# An antibody Fv against the active-site face of thioredoxin

The surface covered by this antibody Fv consists of a loop bearing tryptophan and cysteine, the proline-containing start of a helix, and neighboring loops with small polar and aliphatic side chains. It belongs to a thioredoxin from Planctomycetaceae, a member of a family known for reducing disulfide bonds. All structures and binding effects here come from computed models of the complex and their scoring, with nothing measured.

Target sequence: MSTSTQSAVLTLEDATFDVQVRQSKQPVLVDVWATWCPPCRILGPTIDALAEDFAGRAVIGKLDADQAPQTVSALGVSALPTVLIFQDGEVVKRLVGVHSKEAYTAVLDQLLD

Starting design: VH: QVQLKQSDAELVKPGASVKISCKASGYTSPLSFVHWVKQKPEQGLDWIGYIHPETGETKYNEKFKDKVTLTADKSSSTASMHLNSLTSEDSAVYFCKRHERRLLYWGQGTTLTVSS VL: DILMTQSHKFMSTSVGDRVSITCKASQDVRDYLAWYQQKPGRSPKVLIYSATKRYTGVPDRFTGSGSGTDFTLTISNVQSEDLTDYFCQQDWLVPETFGVGTKLELK

A model of the two together, with the target as the first chain:
């Protein structure tokens, strides 16, 4: 019997970004990262925890700058990591660099009220 | 294609300071980090730290935090490593390296010799 | 800091042989492991990245394997130009750390 080890974190891509993020009825947190980005690894556990905490209430996704260069460029991202939080298709918060789990949680909680 | 060109070898006296530069030619992403590595003869390599040229963000190995200052000049595509209060223990070859997307590029190395 | 251990500083081989160089990490580095070749007076040359992926232009005789903490670089059909230094590096967490290297010598 196989067990699912699938992360609750959604992998975002150029082709599906509009549907998964801009058309989402839930708030979406987007972690823009790359495999060679050292501070992005510090943020990884926080993103995983947020995906568990907000399952069913917000979408938590990661956007790899090497795999989704068109979307990353269109979002105006010039530093990694950058977290973008969307509501109703619009960026409502842009957090550059590593922030605490509590900082991201506060933004998402406010959007869910 | 990116090439990393480092400054020439240096022969300096103890107590002096030195700057080692690393200039990128070709197209470079604003997202990339420049890393610095020290290699002494017959010893392994030590990671010194990185700088993010677009933002100026730095991170240092604790071994080097009081020895090294990293800077970057976006307009010239040049990252620099400043070493202070030089001693014979600082004699080594120093490399810069950076990723452009998934490709990893190394500079040719800069030999620093600290001799009285 | 994550310690990278290469158990052999020197390995003897002959042209045409198959040799395996090992590298152990003191904690899980996922697949964030690279293998380098370095000739005297030269900068390191990347052979393998992401533990198993051959870098562009690297001959098929170089193969990386492993994940987590145990990694192997295998050189099949050793050529005379392969008789040089090899080391591993993790870039999972800063500080990035390197193995001390293995020198491949003619038997």
């Amino acid at each position: 019997m196989s067990t699912s080890t699938q992360s609750a974190v959604l992998t975002l891509e150029d082709a599906t970004f509009d549907v998964q993020v801009r058309q989402s009825k839930q708030p979406v947190l987007v972690d823009v990262w790359a495999t060679w980005c050292p501070p992005c690894r510090i943020l990884g556990p926080t993103i995983d925890a947020l995906a568990e905490d907000f399952a069913g209430r917000a979408v938590i996704g990661k956007l790899d700058a090497d795999q989704a260069p068109q979307t990353v460029s269109a979002l105006g991202v010039s530093a990694l990591p950058t977290v973008l939080i969307f509501q109703d298709g619009e960026v409502v918060k842009r957090l550059v660099g590593v922030h605490s789990k509590e900082a991201y949680t506060a933004v998402l909680d406010q959007l869910l009220d | 294609q990116v090439q990393l060109k480092q400054s020439d070898a240096e022969l300096v006296k103890p107590g002096a300071s030195v700057k080692i530069s690393c200039k990128a030619s070709g197209y470079t992403s604003p997202l990339s980090f420049v890393h610095w590595v020290k290699q002494k003869p017959e010893q392994g390599l030590d990671w010194i730290g990185y700088i993010h040229p677009e933002t100026g963000e730095t991170k240092y190995n604790e071994k080097f935090k009081d020895k090294v200052t990293l800077t970057a000049d976006k307009s010239s595509s040049t990252a620099s490593m400043h070493l202070n209060s030089l001693t014979s223990e600082d004699s080594a070859v120093y490399f810069c390296k950076r990723h452009e997307r998934r490709l990893l590029y190394w500079g040719q190395g800069t030999t620093l010799t600290v001799s009285s | 800091d994550i310690l990278m251990t290469q158990s052999h500083k020197f390995m003897s081989t002959s042209v045409g042989d198959r040799v395996s160089i090992t590298c152990k990490a003191s904690q899980d580095v996922r697949d964030y492991l690279a293998w380098y070749q370095q000739k005297p007076g030269r900068s390191p040359k990347v052979l393998i990245y992401s533990a198993t992926k051959r870098y562009t232009g690297v001959p098929d005789r170089f193969t990386g394997s492993g994940s987590g903490t145990d990694f192997t670089l295998t050189i099949s059909n050793v050529q005379s130009e392969d008789l040089t230094d090899y080391f591993c590096q993790q870039d999972w967490l800063v500080p990035e750390t390197f193995g001390v290297g293995t020198k491949l010598e003619l038997k």

The prefixes H: and L: mark the binder's heavy and light chains, and unprefixed residues belong to the target. Numbering runs sequentially along each chain, without an antibody numbering scheme. Each step is compared with the baseline, the best design up to that point.

At the start, H:Phe33 and H:Tyr50 cover Pro38 and Pro39, with H:Phe33 also reaching Trp36 and Cys37. H:Leu31 lies along the loop from Val77 to Leu80, and H:His52 meets Ala79. H:His99 rests on Trp36 and H:Arg102 on Asp66. In the light chain, L:Tyr32 contacts Thr35 and Arg41, L:Val94 touches Pro38, and the backbones of L:Asp91 and L:Trp92 hydrogen-bond to Arg41.

## Step 1: H:L31P

What happens when the leucine in CDR-H1 becomes proline?

Predicted binding is greatly reduced, and the baseline stays. H:Leu31 lies against Val77, Ser78, Ala79 and Leu80, whereas the proline variant cannot be placed reliably on the target. Proline shortens the side chain and restricts the backbone, which the loop may not accommodate with its present neighbors.

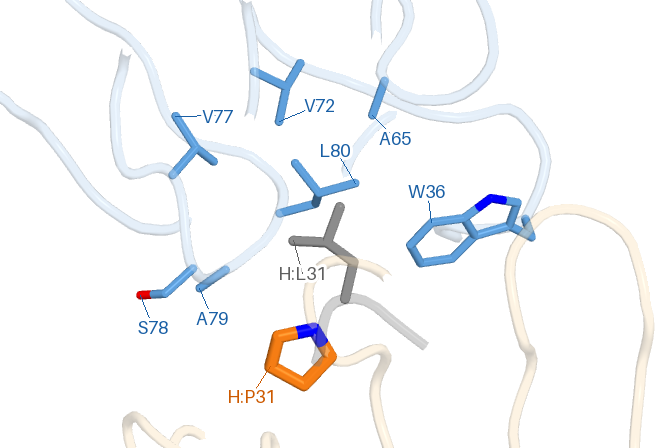
H:L31P beside Val77, Ser78, Ala79 and Leu80, with the old side chain gray, the new one orange and target residues blue. Throughout, dashed lines are the polar contacts of just the one model drawn; the text follows the consensus of the predictions, so the two can differ.

## Step 2: L:Y32K

How does lysine compare with tyrosine in CDR-L1?

The variant is far less likely to bind, by the model, and is dropped. L:Tyr32 rests against Thr35 and Arg41, while lysine puts a positive charge near that positive arginine. The backbone hydrogen bond from L:Trp92 to Arg41 also disappears. Charge repulsion probably disturbs the way the light chain holds Arg41.

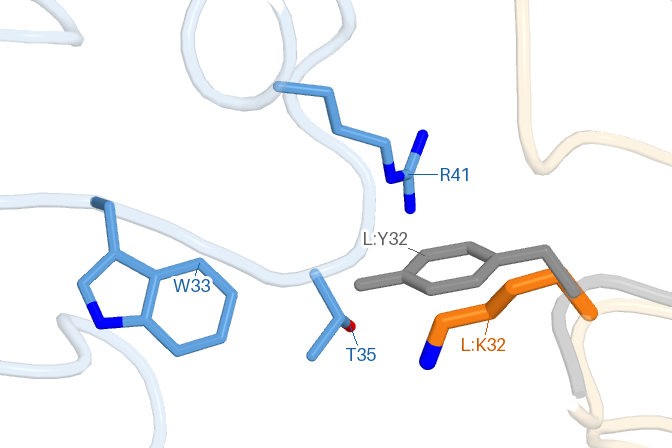
L:Y32K with Trp33, Thr35 and Arg41.

## Step 3: H:E54D

What is the effect of shortening this acidic side chain in CDR-H2?

The calculation strongly disfavors it, so glutamate stays. H:Glu54 only grazes Ser78, and aspartate, with the same charge and one methylene fewer, keeps no consistent contact with the target. Losing so faint a contact does little to explain so large a drop.

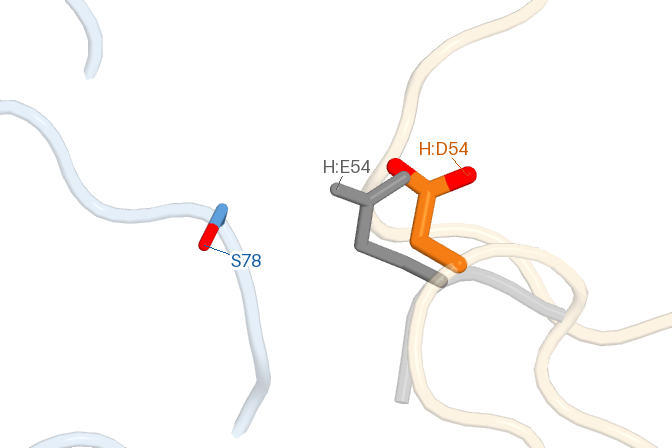
H:E54D near Ser78.

## Step 4: H:R101A, L:Y32W and L:V94T

How does the design respond to simultaneous mutations in CDR-H3, CDR-L1 and CDR-L3?

It is a much poorer predicted binder, and none of the mutations is kept. In the baseline, H:Arg101 brushes Asp66, L:Tyr32 meets Thr35 and Arg41, and L:Val94 touches Pro38. The variant removes a charge, enlarges a ring and puts a hydroxyl where a methyl was. With no dependable model of its complex, the loss cannot be assigned to any one change.

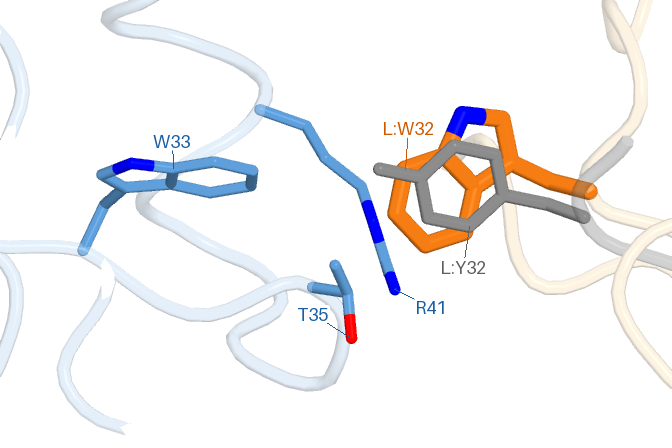
L:Y32W with Trp33, Thr35 and Arg41.

## Step 5: H:S32Y

What follows from exchanging a small CDR-H1 serine for tyrosine?

The result is far inferior by the score, leaving the baseline as it is. H:Ser32 makes only glancing contact with Trp36, and the tyrosine variant has no trustworthy bound arrangement. The large phenol may disturb the loop between H:Leu31 and H:Phe33, though no contacts are available to confirm this.

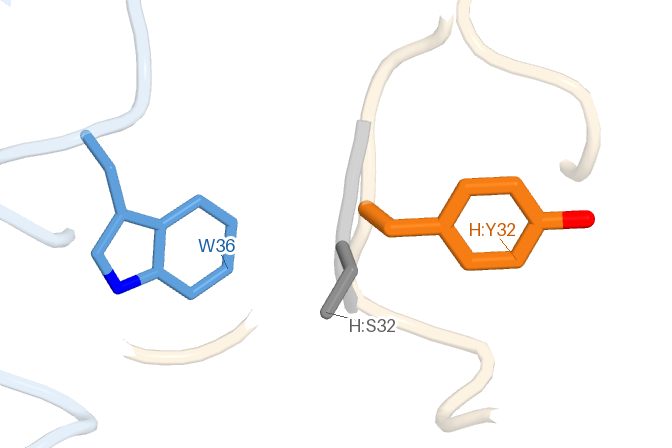
H:S32Y near Trp36.

## Step 6: H:F33L

How does leucine fare in place of the CDR-H1 phenylalanine?

Predicted binding is sharply reduced, and phenylalanine is retained. The ring of H:Phe33 spans Trp36, Cys37, Pro38 and Pro39, while with leucine the model finds no convincing placement. Both residues are hydrophobic, which suggests that this patch needs the broad, flat shape of the ring as well. Aromatic faces often stack well against proline.

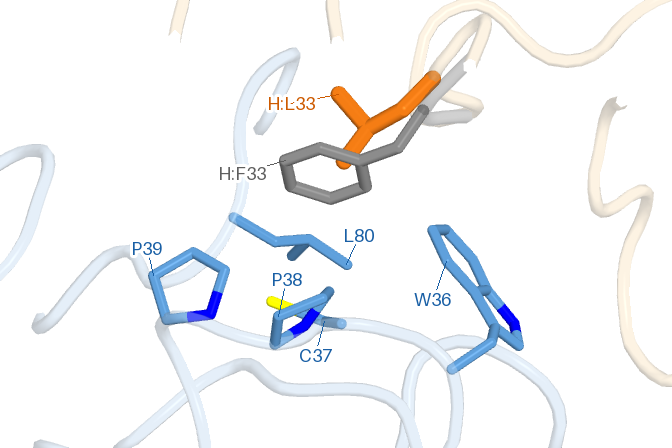
H:F33L with Trp36, Cys37, Pro38, Pro39 and Leu80.

## Step 7: H:E54N

What does a neutral amide do at this CDR-H2 position?

It gives a better predicted binder, and H:E54N enters the baseline. Where glutamate barely reaches Ser78, H:Asn54 hydrogen-bonds to both its backbone and its side chain. Asparagine is about the size of the aspartate in step 3, so the difference between them probably lies in chemistry: an amide is uncharged and can donate hydrogen bonds as well as accept them.

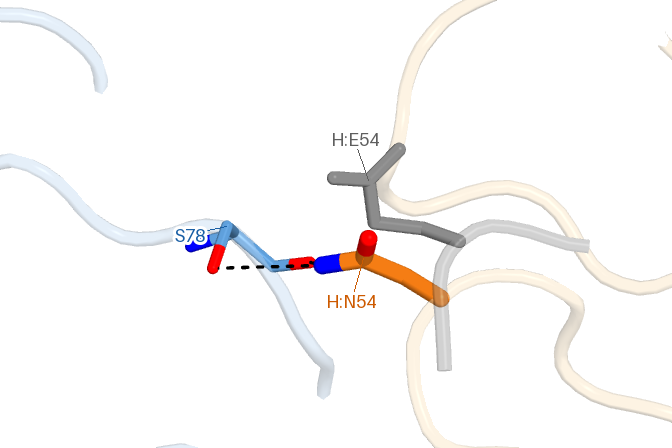
H:E54N beside Ser78.

## Step 8: H:H52Q

How does glutamine compare with histidine in CDR-H2?

The calculation favors glutamine, which is carried forward along with H:Asn54. In the current baseline, H:His52 sits against Ala79 and hydrogen-bonds to the backbone of Leu80. H:Gln52 does the same, while H:Pro30 loses its packing on Ser78. The flexible amide may meet the backbone at a better angle, but the contacts themselves do not account for the gain.

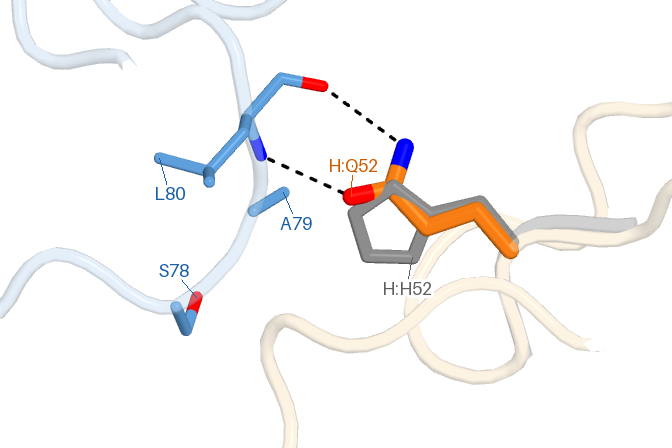
H:H52Q with Ser78, Ala79 and Leu80.

## Step 9: L:K53S

What comes of replacing a CDR-L2 lysine with serine?

Predicted binding is essentially unchanged, and the mutation is not adopted. Neither L:Lys53 nor the serine has a lasting contact with the target, so the charge and length of this side chain seem to matter little.

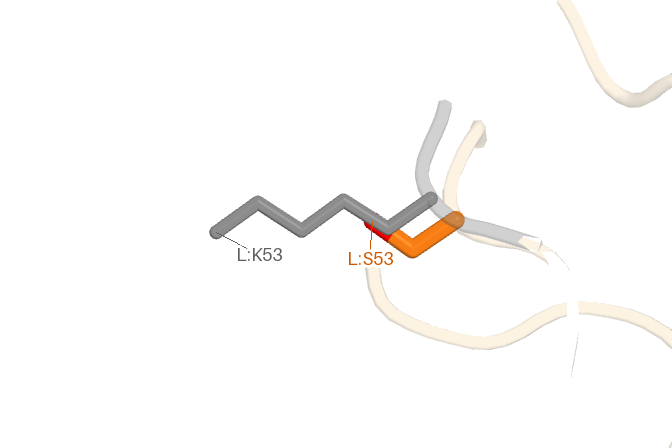
L:K53S, with no target residue close enough to be drawn.

## Step 10: H:S32F, H:H35K and L:Y32F

What is the combined effect of two new phenylalanines and a lysine in CDR-H1 and CDR-L1?

The combination is inferior by the score and is set aside. H:Phe32 skims Trp36 just as serine does, and L:Phe32 keeps the tyrosine's contacts with Thr35 and Arg41. H:His35 hardly touches Pro38, whereas H:Lys35 packs against it and hydrogen-bonds to the Trp36 backbone. H:Arg102 also gains a hydrogen bond to the Asp66 backbone.

These added contacts do not explain the decline. Burying a lysine charge or crowding CDR-H1 could outweigh them, but the mutations are not tested separately.

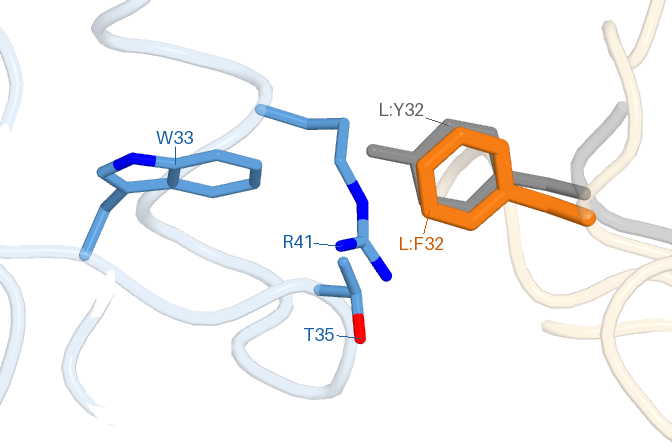
L:Y32F with Trp33, Thr35 and Arg41.

## Step 11: H:Y50E

What happens when the CDR-H2 tyrosine becomes glutamate?

By the model, this design is much less likely to bind, so tyrosine stays. H:Tyr50 lies over Pro38 and Pro39, and the glutamate variant yields no reliable complex. Proline rings offer nonpolar surface and no backbone NH for a carboxylate to pair with, so the mutation probably trades good packing for an unsatisfied charge.

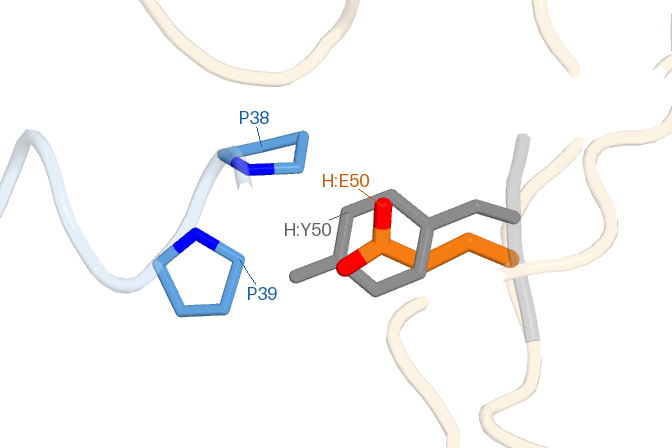
H:Y50E beside Pro38 and Pro39.

## Step 12: H:L31F

How does an aromatic ring compare with the CDR-H1 leucine?

The two are about equal by the score, and the baseline keeps leucine. H:Phe31 retains the contacts from Val77 to Leu80 and extends to Trp36, Ala65 and Val72, while H:Phe33 now reaches Leu80. There appears to be room for a larger hydrophobic group here, but filling it brings no clear predicted benefit.

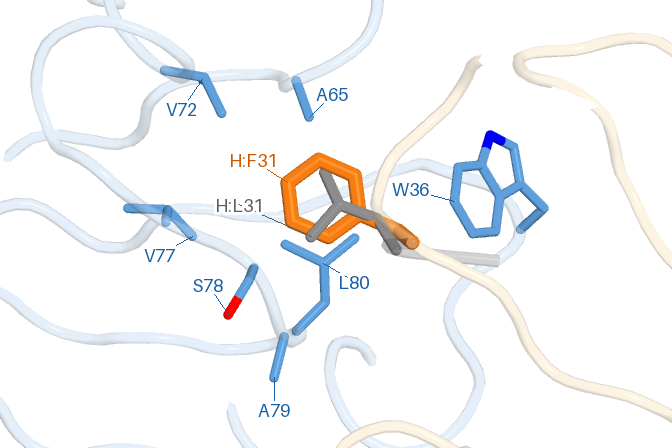
H:L31F among Trp36, Ala65, Val72 and the loop from Val77 to Leu80.

## Step 13: H:N54K

What does a long, basic side chain do in place of this asparagine?

Predicted binding is reduced, and H:Asn54 remains. Asparagine hydrogen-bonds to the Ser78 backbone, while lysine merely leans on that residue. H:Pro30 regains its packing on Ser78, but H:Gln52 loses contact with Ala79. The lost hydrogen bond and the weaker packing next door may both contribute.

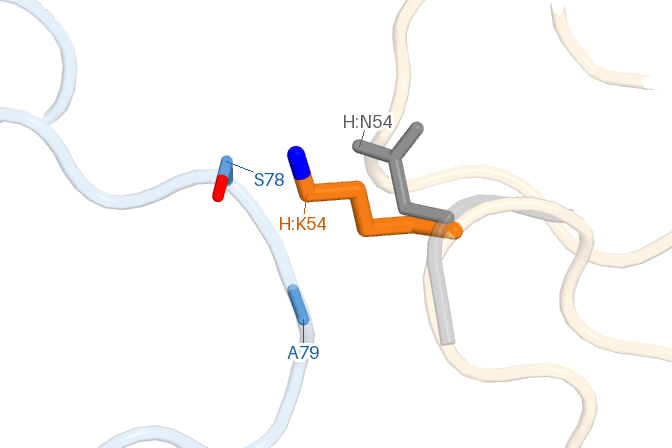
H:N54K with Ser78 and Ala79.

## Step 14: H:P30T, H:L31P and H:N54E

What happens when the CDR-H1 proline moves along by one position and glutamate returns to CDR-H2?

The design is superior by the score, and all three mutations pass into the baseline. H:Thr30 packs against Ser78, which H:Pro30 only brushes. H:Pro31 keeps the leucine's contacts with Ser78, Ala79 and Leu80 but gives up Val77. H:Glu54 rests on Ser78 without the asparagine's hydrogen bond.

H:L31P is the same mutation that the calculation strongly disfavors in step 1. There it creates two consecutive prolines, whereas here it follows threonine, which may let the loop settle against the target. H:Gln52 is also present now. Context evidently matters, and no single mutation can take the credit.

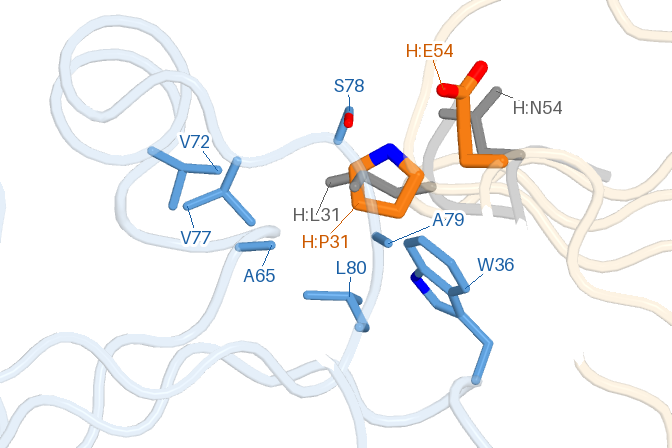
H:L31P and H:N54E with Trp36, Ala65, Val72 and the loop from Val77 to Leu80.

## Step 15: H:F33M

How does methionine fare in place of the CDR-H1 phenylalanine?

It makes a far poorer predicted binder and is not kept. H:Met33 touches Trp36, Cys37, Pro38 and Pro39, just as the ring does. Elsewhere, H:Glu54 gains contact with Ala79 and L:Val94 with Pro38, while L:Tyr32 loses Thr35. These small shifts hardly explain the drop. Together with step 6, the result suggests that a rigid aromatic face fits this patch better than a nonaromatic chain does.

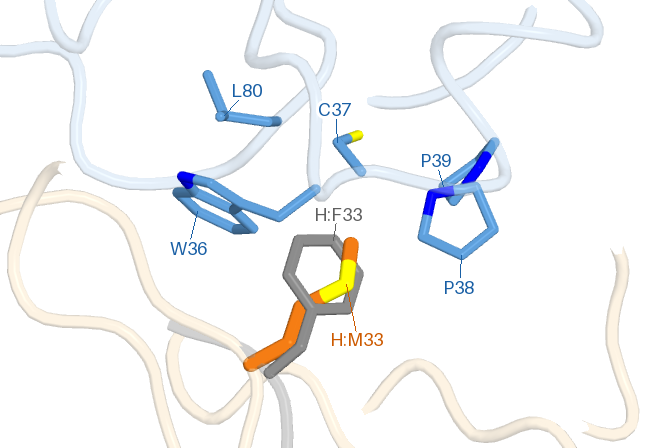
H:F33M with Trp36, Cys37, Pro38, Pro39 and Leu80.

## Step 16: H:Y50H, H:H99N and H:R101K

What is the outcome of one mutation in CDR-H2 together with two in CDR-H3?

The set is heavily disfavored by the calculation, and the baseline stands. H:His50 still meets Pro38 but loses the tyrosine's contact with Pro39. H:Asn99 packs on Trp36 as histidine does, and H:Lys101 preserves the hydrogen bond that the backbone of H:Arg101 makes to Trp36. Poorer coverage of the prolines would agree with step 11, although the CDR-H3 mutations may share responsibility.

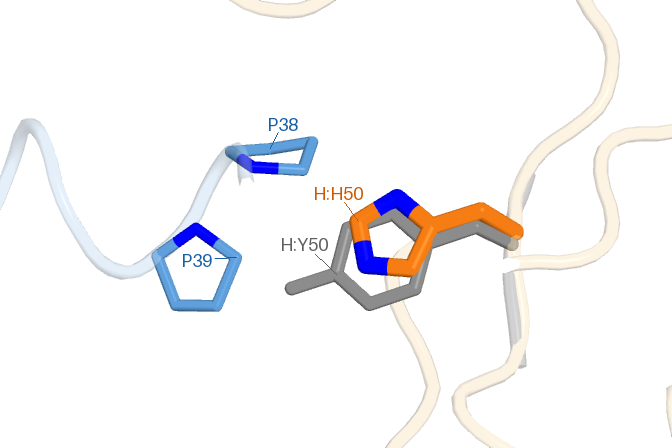
H:Y50H beside Pro38 and Pro39.

## The final design and what the target favors

The best design overall comes from step 14. It has a confidently modelled interface and is a far better predicted binder than the start. It carries H:P30T, H:L31P and H:H52Q, with H:Glu54 back to its original identity.

Final design: VH: QVQLKQSDAELVKPGASVKISCKASGYTSTPSFVHWVKQKPEQGLDWIGYIQPETGETKYNEKFKDKVTLTADKSSSTASMHLNSLTSEDSAVYFCKRHERRLLYWGQGTTLTVSS VL: DILMTQSHKFMSTSVGDRVSITCKASQDVRDYLAWYQQKPGRSPKVLIYSATKRYTGVPDRFTGSGSGTDFTLTISNVQSEDLTDYFCQQDWLVPETFGVGTKLELK

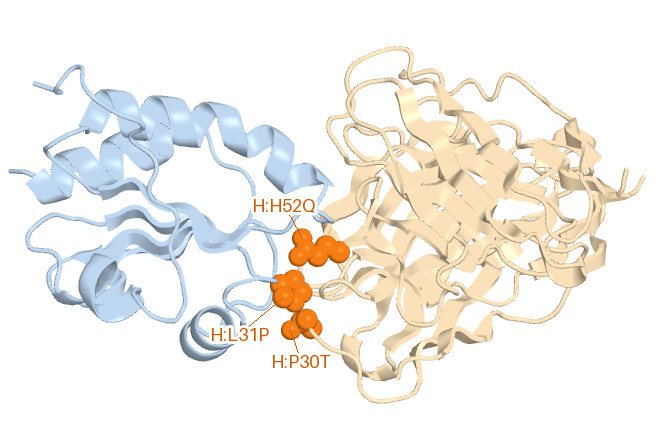
The whole final complex, with the target pale blue, the binder pale orange and the side chains that differ from the start as orange spheres.

The predictions favor aromatic cover over the stretch from Trp36 to Pro39, supplied by H:Phe33 and H:Tyr50. H:His99 and the backbone of H:Arg101 also engage Trp36, H:Glu57 touches Pro39, and H:Arg102 meets Asp66. At Arg41, the favored arrangement is the uncharged ring of L:Tyr32, packing by L:Trp92, and backbone hydrogen bonds from L:Asp91 and L:Trp92.

Along Ser78 to Leu80, the models prefer H:Gln52 bonded to the target backbone, with compact packing by H:Thr30 and H:Pro31. Asparagine is the favored residue at H:54 among single mutations, while glutamate serves in the final combination.

The calculations argue against leucine or methionine at H:33, glutamate over the prolines, lysine beside Arg41, tyrosine at H:32, aspartate or lysine at H:54, and H:L31P on its own. Extra contacts alone do not ensure better predicted binding on this surface, where side-chain shape and loop context appear to matter more.